# A nanobody against a DUF424 family protein

The target is a DUF424 family protein from Candidatus Aenigmatarchaeota archaeon.

Target sequence: MRAQQPNPSDPKKFWCKVYQTKHEVVAAICDEDVLGRTLEDEKFKLTVNRSFYGGLLIGERVALKIMQKVTIGNLMGEHIVEVALRGGFITRENLIFIDGVPHAQFAKLNQR

Starting nanobody, numbered sequentially along the chain: EVQLVESGGGLVQAGGSLRLSCVASGITISDDVLAWYRQPPGNERDWVATIEGGDVYYADSVKGRFTVSRDNAKNTLYLQMNSLEPEDTATYYCWDLETQIWGQGTLVTVSS

Structure prediction before any mutation:
Amino acid sequence: MRAQQPNPSDPKKFWCKVYQTKHEVVAAICDEDVLGRTLEDEKFKLTVNRSFYGGLLIGERVALKIMQKVTIGNLMGEHIVEVALRGGFITRENLIFIDGVPHAQFAKLNQR
Amino acid sequence: EVQLVESGGGLVQAGGSLRLSCVASGITISDDVLAWYRQPPGNERDWVATIEGGDVYYADSVKGRFTVSRDNAKNTLYLQMNSLEPEDTATYYCWDLETQIWGQGTLVTVSS
């Protein structure tokens, strides 16, 4: 028998950390179950670092609100990428895959 | 100026309860994403709970024991801690997502 996935009706959760710089607000957001994984394929080897993504756990509604407010989003994982696609923050052309895990970044044009 | 001031920490016996307060000024807590964190002695600061609007998310280690609430008239965020255990011993901080401001922290010690 294969192991069963968690109950699919449970809300998806995301790790999020927000960075304030002089001119940018950056949100690093990843799927809950992606944090701490080492991802490796022919182009990349990286660990989904707790220091970069591991701030607080949020739901989809908060993730959307954060993406609306920040100027740069760095997104790692199937579920957060899908949220960002639905919200219009990225397009499928923005996606890359690292060890089968989708990754995208968006940047908003800010008026000075 | 934005400030967050935590209070209500102290010594409590295991199985006991304690309510922490975080009084905010310079922001309106009903409009913001706020969080509780804790830092056990000698350890990194860990996320405890997030509140935004009517949504609250909890770390698994505190779910069912801790409750976040707020009083908008007093611009105050609360953390009700029940069934306290010695591993809940930590300095507790509140944090505001929009401003990235931390409070000074309030120490909770749970004795066995």

All structures and binding outcomes here are computed predictions, and none has been measured experimentally.

## CDR2 and the target helix around V62

The first mutant, G53F in CDR2, is computed to be strongly favorable. Glycine makes no steady target contact, whereas phenylalanine lies against V62 in a target helix. Covering this nonpolar side chain plausibly outweighs the loss of the salt bridge between binder D55 and target R61. This mutant becomes the working design.

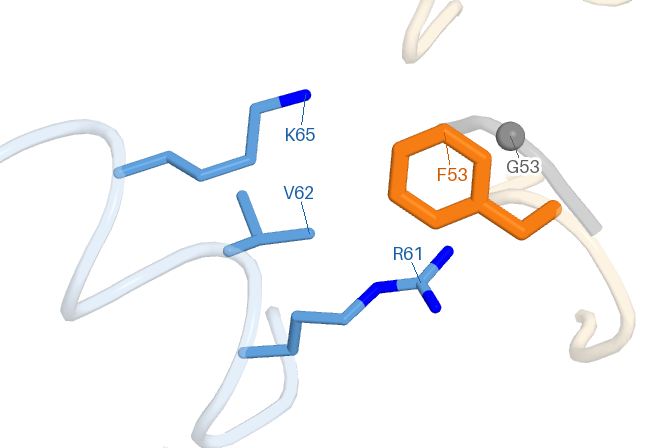
G53F beside target R61, V62 and K65, with the old side chain gray, the new one orange and target residues blue. The close-ups each come from a single predicted structure, whose polar contacts are dashed; the text goes by what most predictions agree on, which may be fewer bonds.

F53Y+Y57W+L97I is computed to be strongly unfavorable. In the working design, F53 touches target V62, Y57 in CDR2 lies across target K13, L57, I58 and G59, and L97 in CDR3 meets target I66. The mutant has no reliable placement, so its contacts cannot explain why these conservative changes are poorly tolerated together.

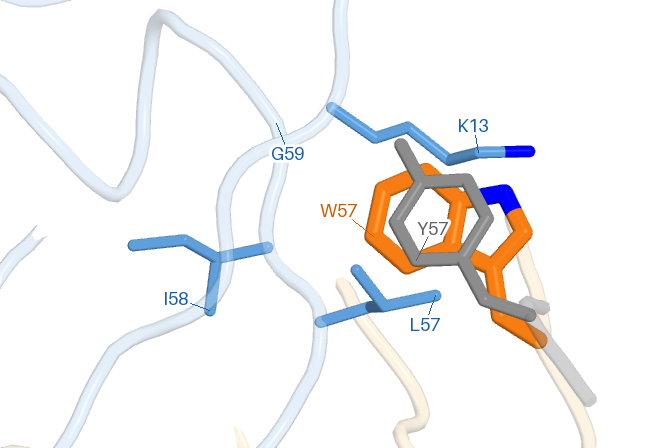
Y57W with target K13, L57, I58 and G59.

For E52I+F53L, the computed effect is also very unfavorable, and the binding mode becomes uncertain. Binder E52 normally touches target I58 and V62 and hydrogen-bonds to the backbone of G59. Isoleucine cannot make that side-chain bond, and leucine removes the neighboring ring from V62. Either loss could matter.

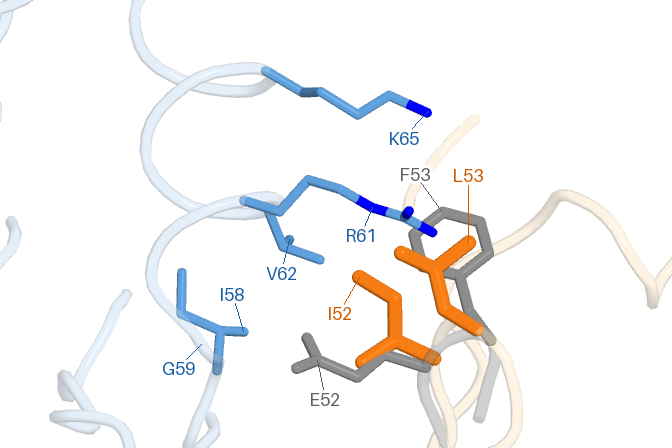
E52I+F53L, laid onto the earlier design's pose, near target I58, G59, R61, V62 and K65.

## CDR2 along the target strand at L57

F53E+Y57L+Q100M is computed to be unfavorable. Glutamate at 53 gives up target V62 and only grazes R61, while leucine at 57 keeps target K13, L57 and I58 but loses G59. In CDR3, methionine extends the reach of position 100 from target V18 to Q20, V25 and K69.

Binder E52 gains a salt bridge to target R61, and binder E98 a backbone hydrogen bond to K69. However, binder Y37 and E52 lose their hydrogen bonds to the target backbone at G55 and G59, and binder W95 leaves target L56. The losses appear to outweigh the gains.

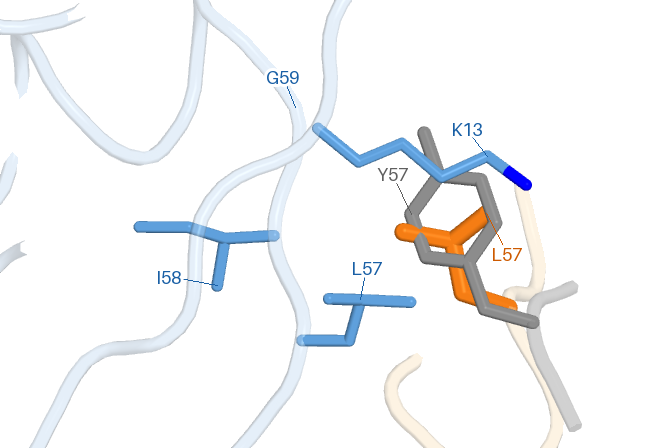
Y57L with target K13, L57, I58 and G59.

Y57F alone is computed to be roughly neutral. Phenylalanine covers target K13, L57, I58 and G59 just as tyrosine does, which suggests that the hydroxyl contributes little. The working design retains tyrosine.

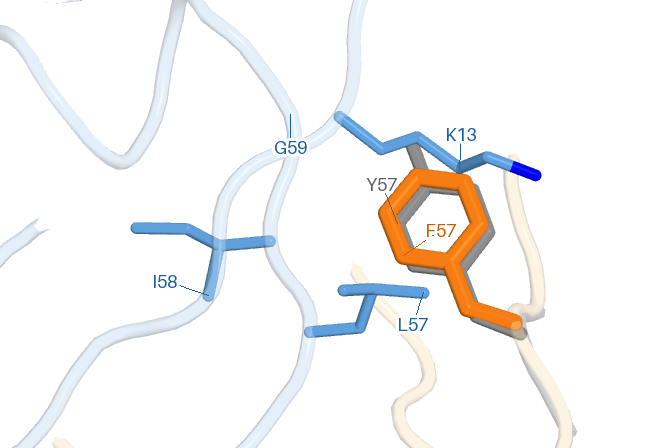
Y57F beside target K13, L57, I58 and G59.

With E52N+Y57A, the computed outcome is highly unfavorable, and no dependable complex emerges. Asparagine shortens and neutralizes the side chain that bonds to target G59, while alanine removes the ring lying along the target strand. Their separate effects are unknown.

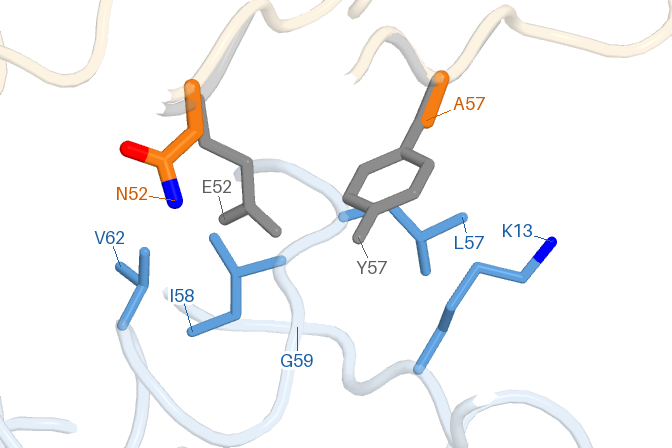
Y57A and E52N, overlaid on the earlier design's pose, with target K13, L57, I58, G59 and V62.

## The CDR loops across the helix and strands

F53L+L97Q is computed to be very unfavorable. Leucine at 53 loses target V62 and merely brushes R61. Glutamine at 97 still reaches target I66, but sets a polar amide against a hydrocarbon side chain, and binder Q100 loses target V18. Poorer coverage of nonpolar surface is a likely explanation.

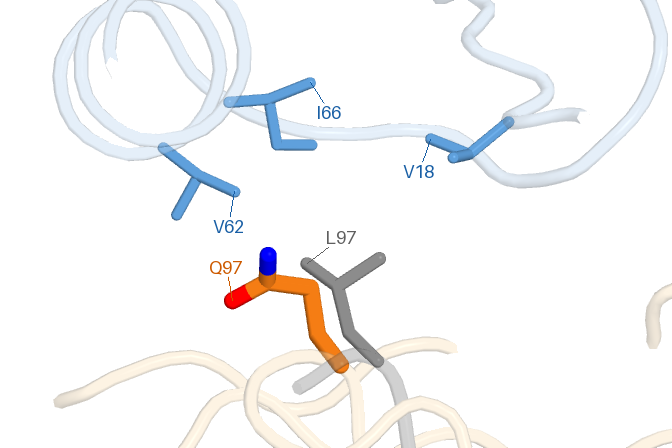
L97Q among target V18, V62 and I66.

The combination T50N+Y57V+Q100M is computed to be unfavorable. In CDR2, asparagine preserves threonine's contact with target L56 and its hydrogen bond to the L57 backbone. Methionine at 100 adds target V25 to V18. Valine at 57, however, touches only target L57, and framework Y37 loses its bond to target G55. These losses may explain the result, though no mutation is isolated.

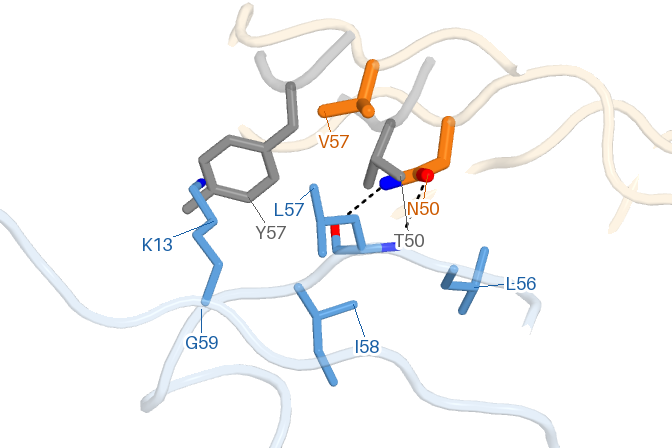
Y57V and T50N near target K13, L56, L57, I58 and G59.

F53W is computed to make little difference. Tryptophan keeps target V62 and also reaches R61 and K65, so a larger ring fits, but the wider contact brings no predicted gain. F53 stays.

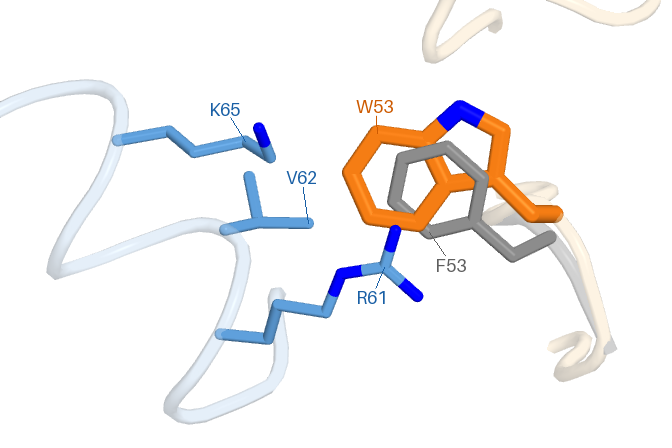
F53W beside target R61, V62 and K65.

On its own, Y57K is computed to be strongly unfavorable, leaving the nanobody without a well-defined position. A flexible, positive side chain replaces the ring beside target K13, L57, I58 and G59. Given the neutral Y57F result, lost ring packing is a plausible cause, perhaps compounded by repulsion from target K13.

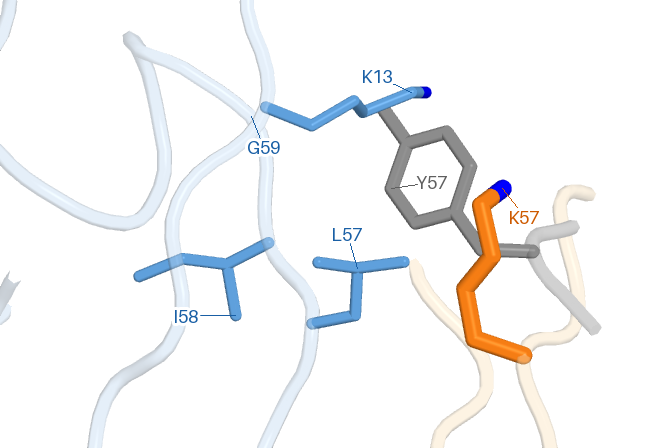
Y57K with target K13, L57, I58 and G59.

For V33H+L97I, the computed change is highly unfavorable, with no trustworthy arrangement of the chains. V33 in CDR1 normally meets target V62, and L97 meets I66 on the same helix. Histidine adds bulk and polarity, while isoleucine moves the branch closer to the backbone. Either might disturb the fit.

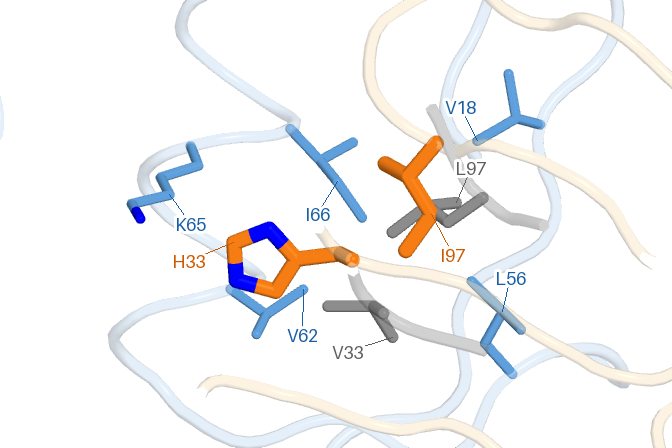
L97I and V33H near target V18, L56, V62, K65 and I66.

The single mutation T50P is computed to be very unfavorable, and the docking becomes uncertain. Threonine rests against target L56 and hydrogen-bonds to the L57 backbone. Proline has neither a hydroxyl nor a backbone NH to donate such a bond, and its ring may distort the binder's strand.

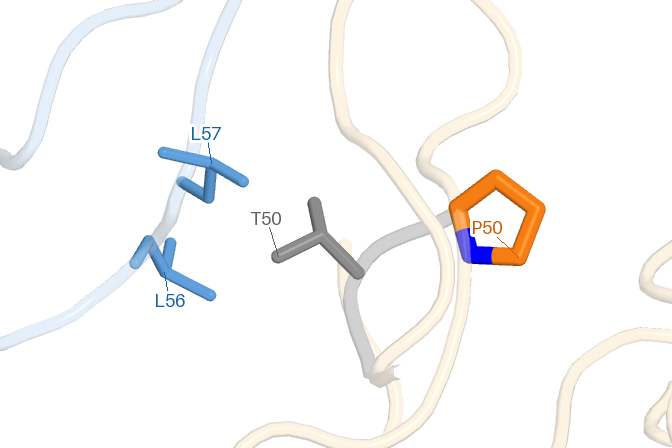
T50P beside target L56 and L57.

A strongly unfavorable outcome is computed for Y57V+L97R+Q100V, which has no credible binding geometry. It removes the ring beside target L57 and I58, introduces a charge where leucine meets target I66, and shortens the side chain facing target V18. The blame cannot be assigned to one mutation.

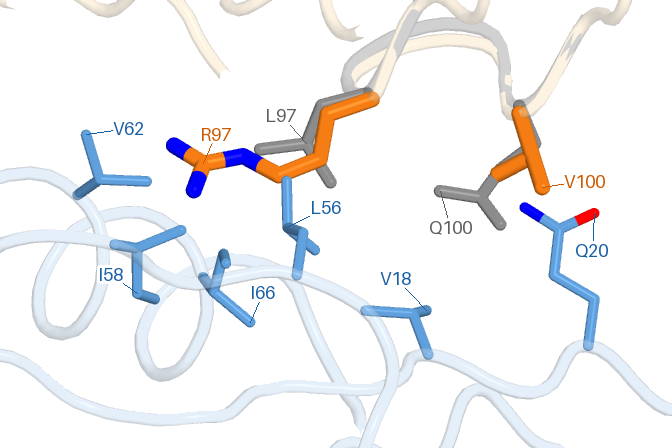
Q100V and L97R, laid onto the earlier design's pose, with target V18, Q20, L56, I58, V62 and I66.

E52D+Y57T+W95Y is computed to be highly unfavorable, again without a settled placement. All the side chains shrink: the acid bonded to target G59, the ring along target L57 and I58, and the CDR3 tryptophan against target L56. Losing the ring at 57 fits earlier results, but this mutant cannot establish the cause.

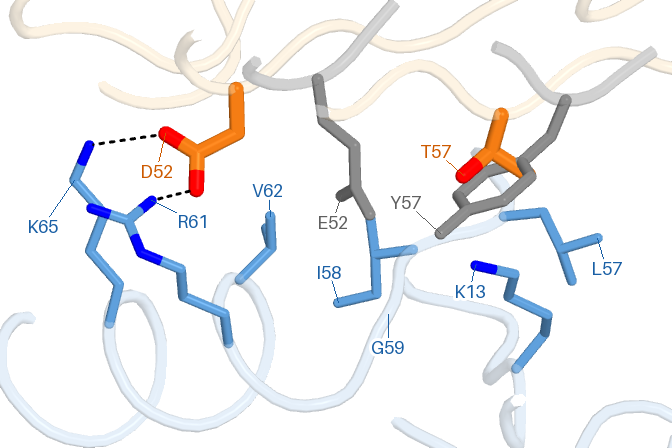
Y57T and E52D near target K13, L57, I58, G59, R61, V62 and K65.

## CDR3 between target V18 and K69

E98D+Q100F is computed to be favorable. Aspartate trades glutamate's salt bridge with target K69 for one with K65, while still touching K69 and hydrogen-bonding to it through the backbone. Phenylalanine at 100 extends beyond target V18 to Q20, V25 and K69, and binder W95 gains contact with V18.

An acid suits these lysines, and a ring suits the exposed valines, so both mutations may contribute. Methionine at 100 reaches similar surface in unfavorable mutants, but those also lack the ring at 57. The pair is carried into the working design.

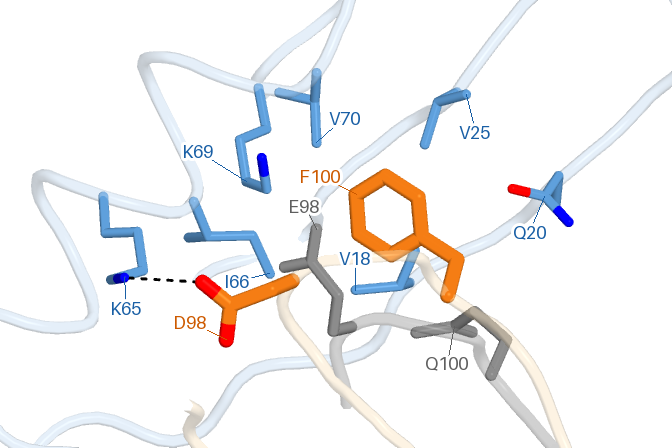
Q100F and E98D with target V18, Q20, V25, K65, I66, K69 and V70.

## CDR1 and CDR2 at target R61 and K65

For D32N+V33T+E52D, the computed effect is favorable. In CDR1, N32 lightly touches target K65, where aspartate has no steady contact. T33 is about the size of valine and keeps target V62, while its hydroxyl adds a hydrogen bond to K65. D52 also keeps V62, exchanging the bond to the target G59 backbone for a salt bridge with R61. Binder F100 loses target K69.

Better polar pairing along the helix may explain the gain, although no single mutation can be credited. The earlier unfavorable mutant containing E52D therefore does not rule out aspartate here. All three mutations are kept.

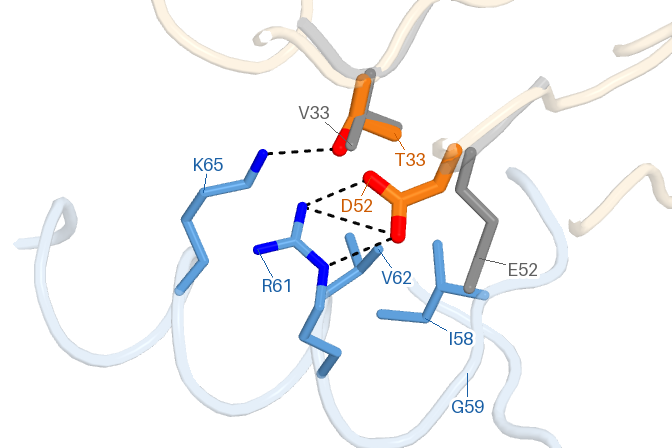
E52D and V33T near target I58, G59, R61, V62 and K65.

## The whole interface

The best design overall is D32N+V33T+E52D+G53F+E98D+Q100F. Its interface is confidently predicted, and it is computed to be much more favorable than the starting nanobody.

Final sequence: EVQLVESGGGLVQAGGSLRLSCVASGITISDNTLAWYRQPPGNERDWVATIDFGDVYYADSVKGRFTVSRDNAKNTLYLQMNSLEPEDTATYYCWDLDTFIWGQGTLVTVSS

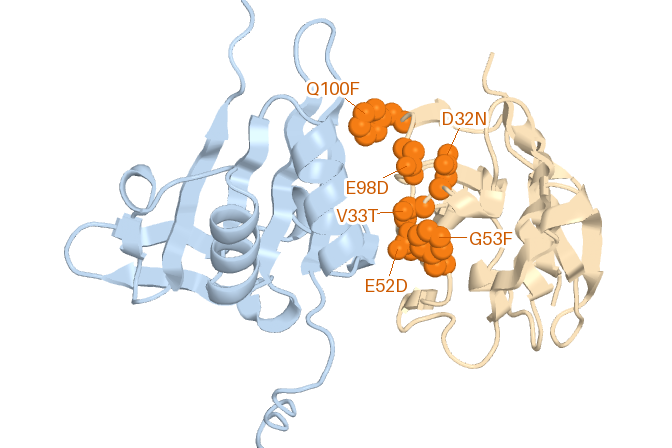
The final complex, with the target pale blue, the binder pale orange and side chains that differ from the start shown as orange spheres.

The predictions favor covering the target's nonpolar strand surface with large side chains. Binder W47 meets target W15 and G55 through L57, W95 meets V18 and L56, and F100 meets V18, Q20 and V25. Binder position 57 suits tyrosine or phenylalanine, while position 50 appears to need a hydrogen-bonding residue, such as threonine, facing the target L57 backbone.

Along the helix, the predictions favor mixed chemistry. Binder L97 covers target V62 and I66, and position 53 suits phenylalanine or tryptophan, with F53 resting against target R61 in the final model. Binder D52 and D98 pair with target R61 and K65, respectively, and T33 combines contact with V62 and a hydrogen bond to K65.

The clearest changes to avoid are proline at binder position 50 and lysine at 57. Smaller side chains at 57, leucine or glutamate at 53, and replacements for L97 also accompany unfavorable predictions, although that evidence comes only from combined mutations.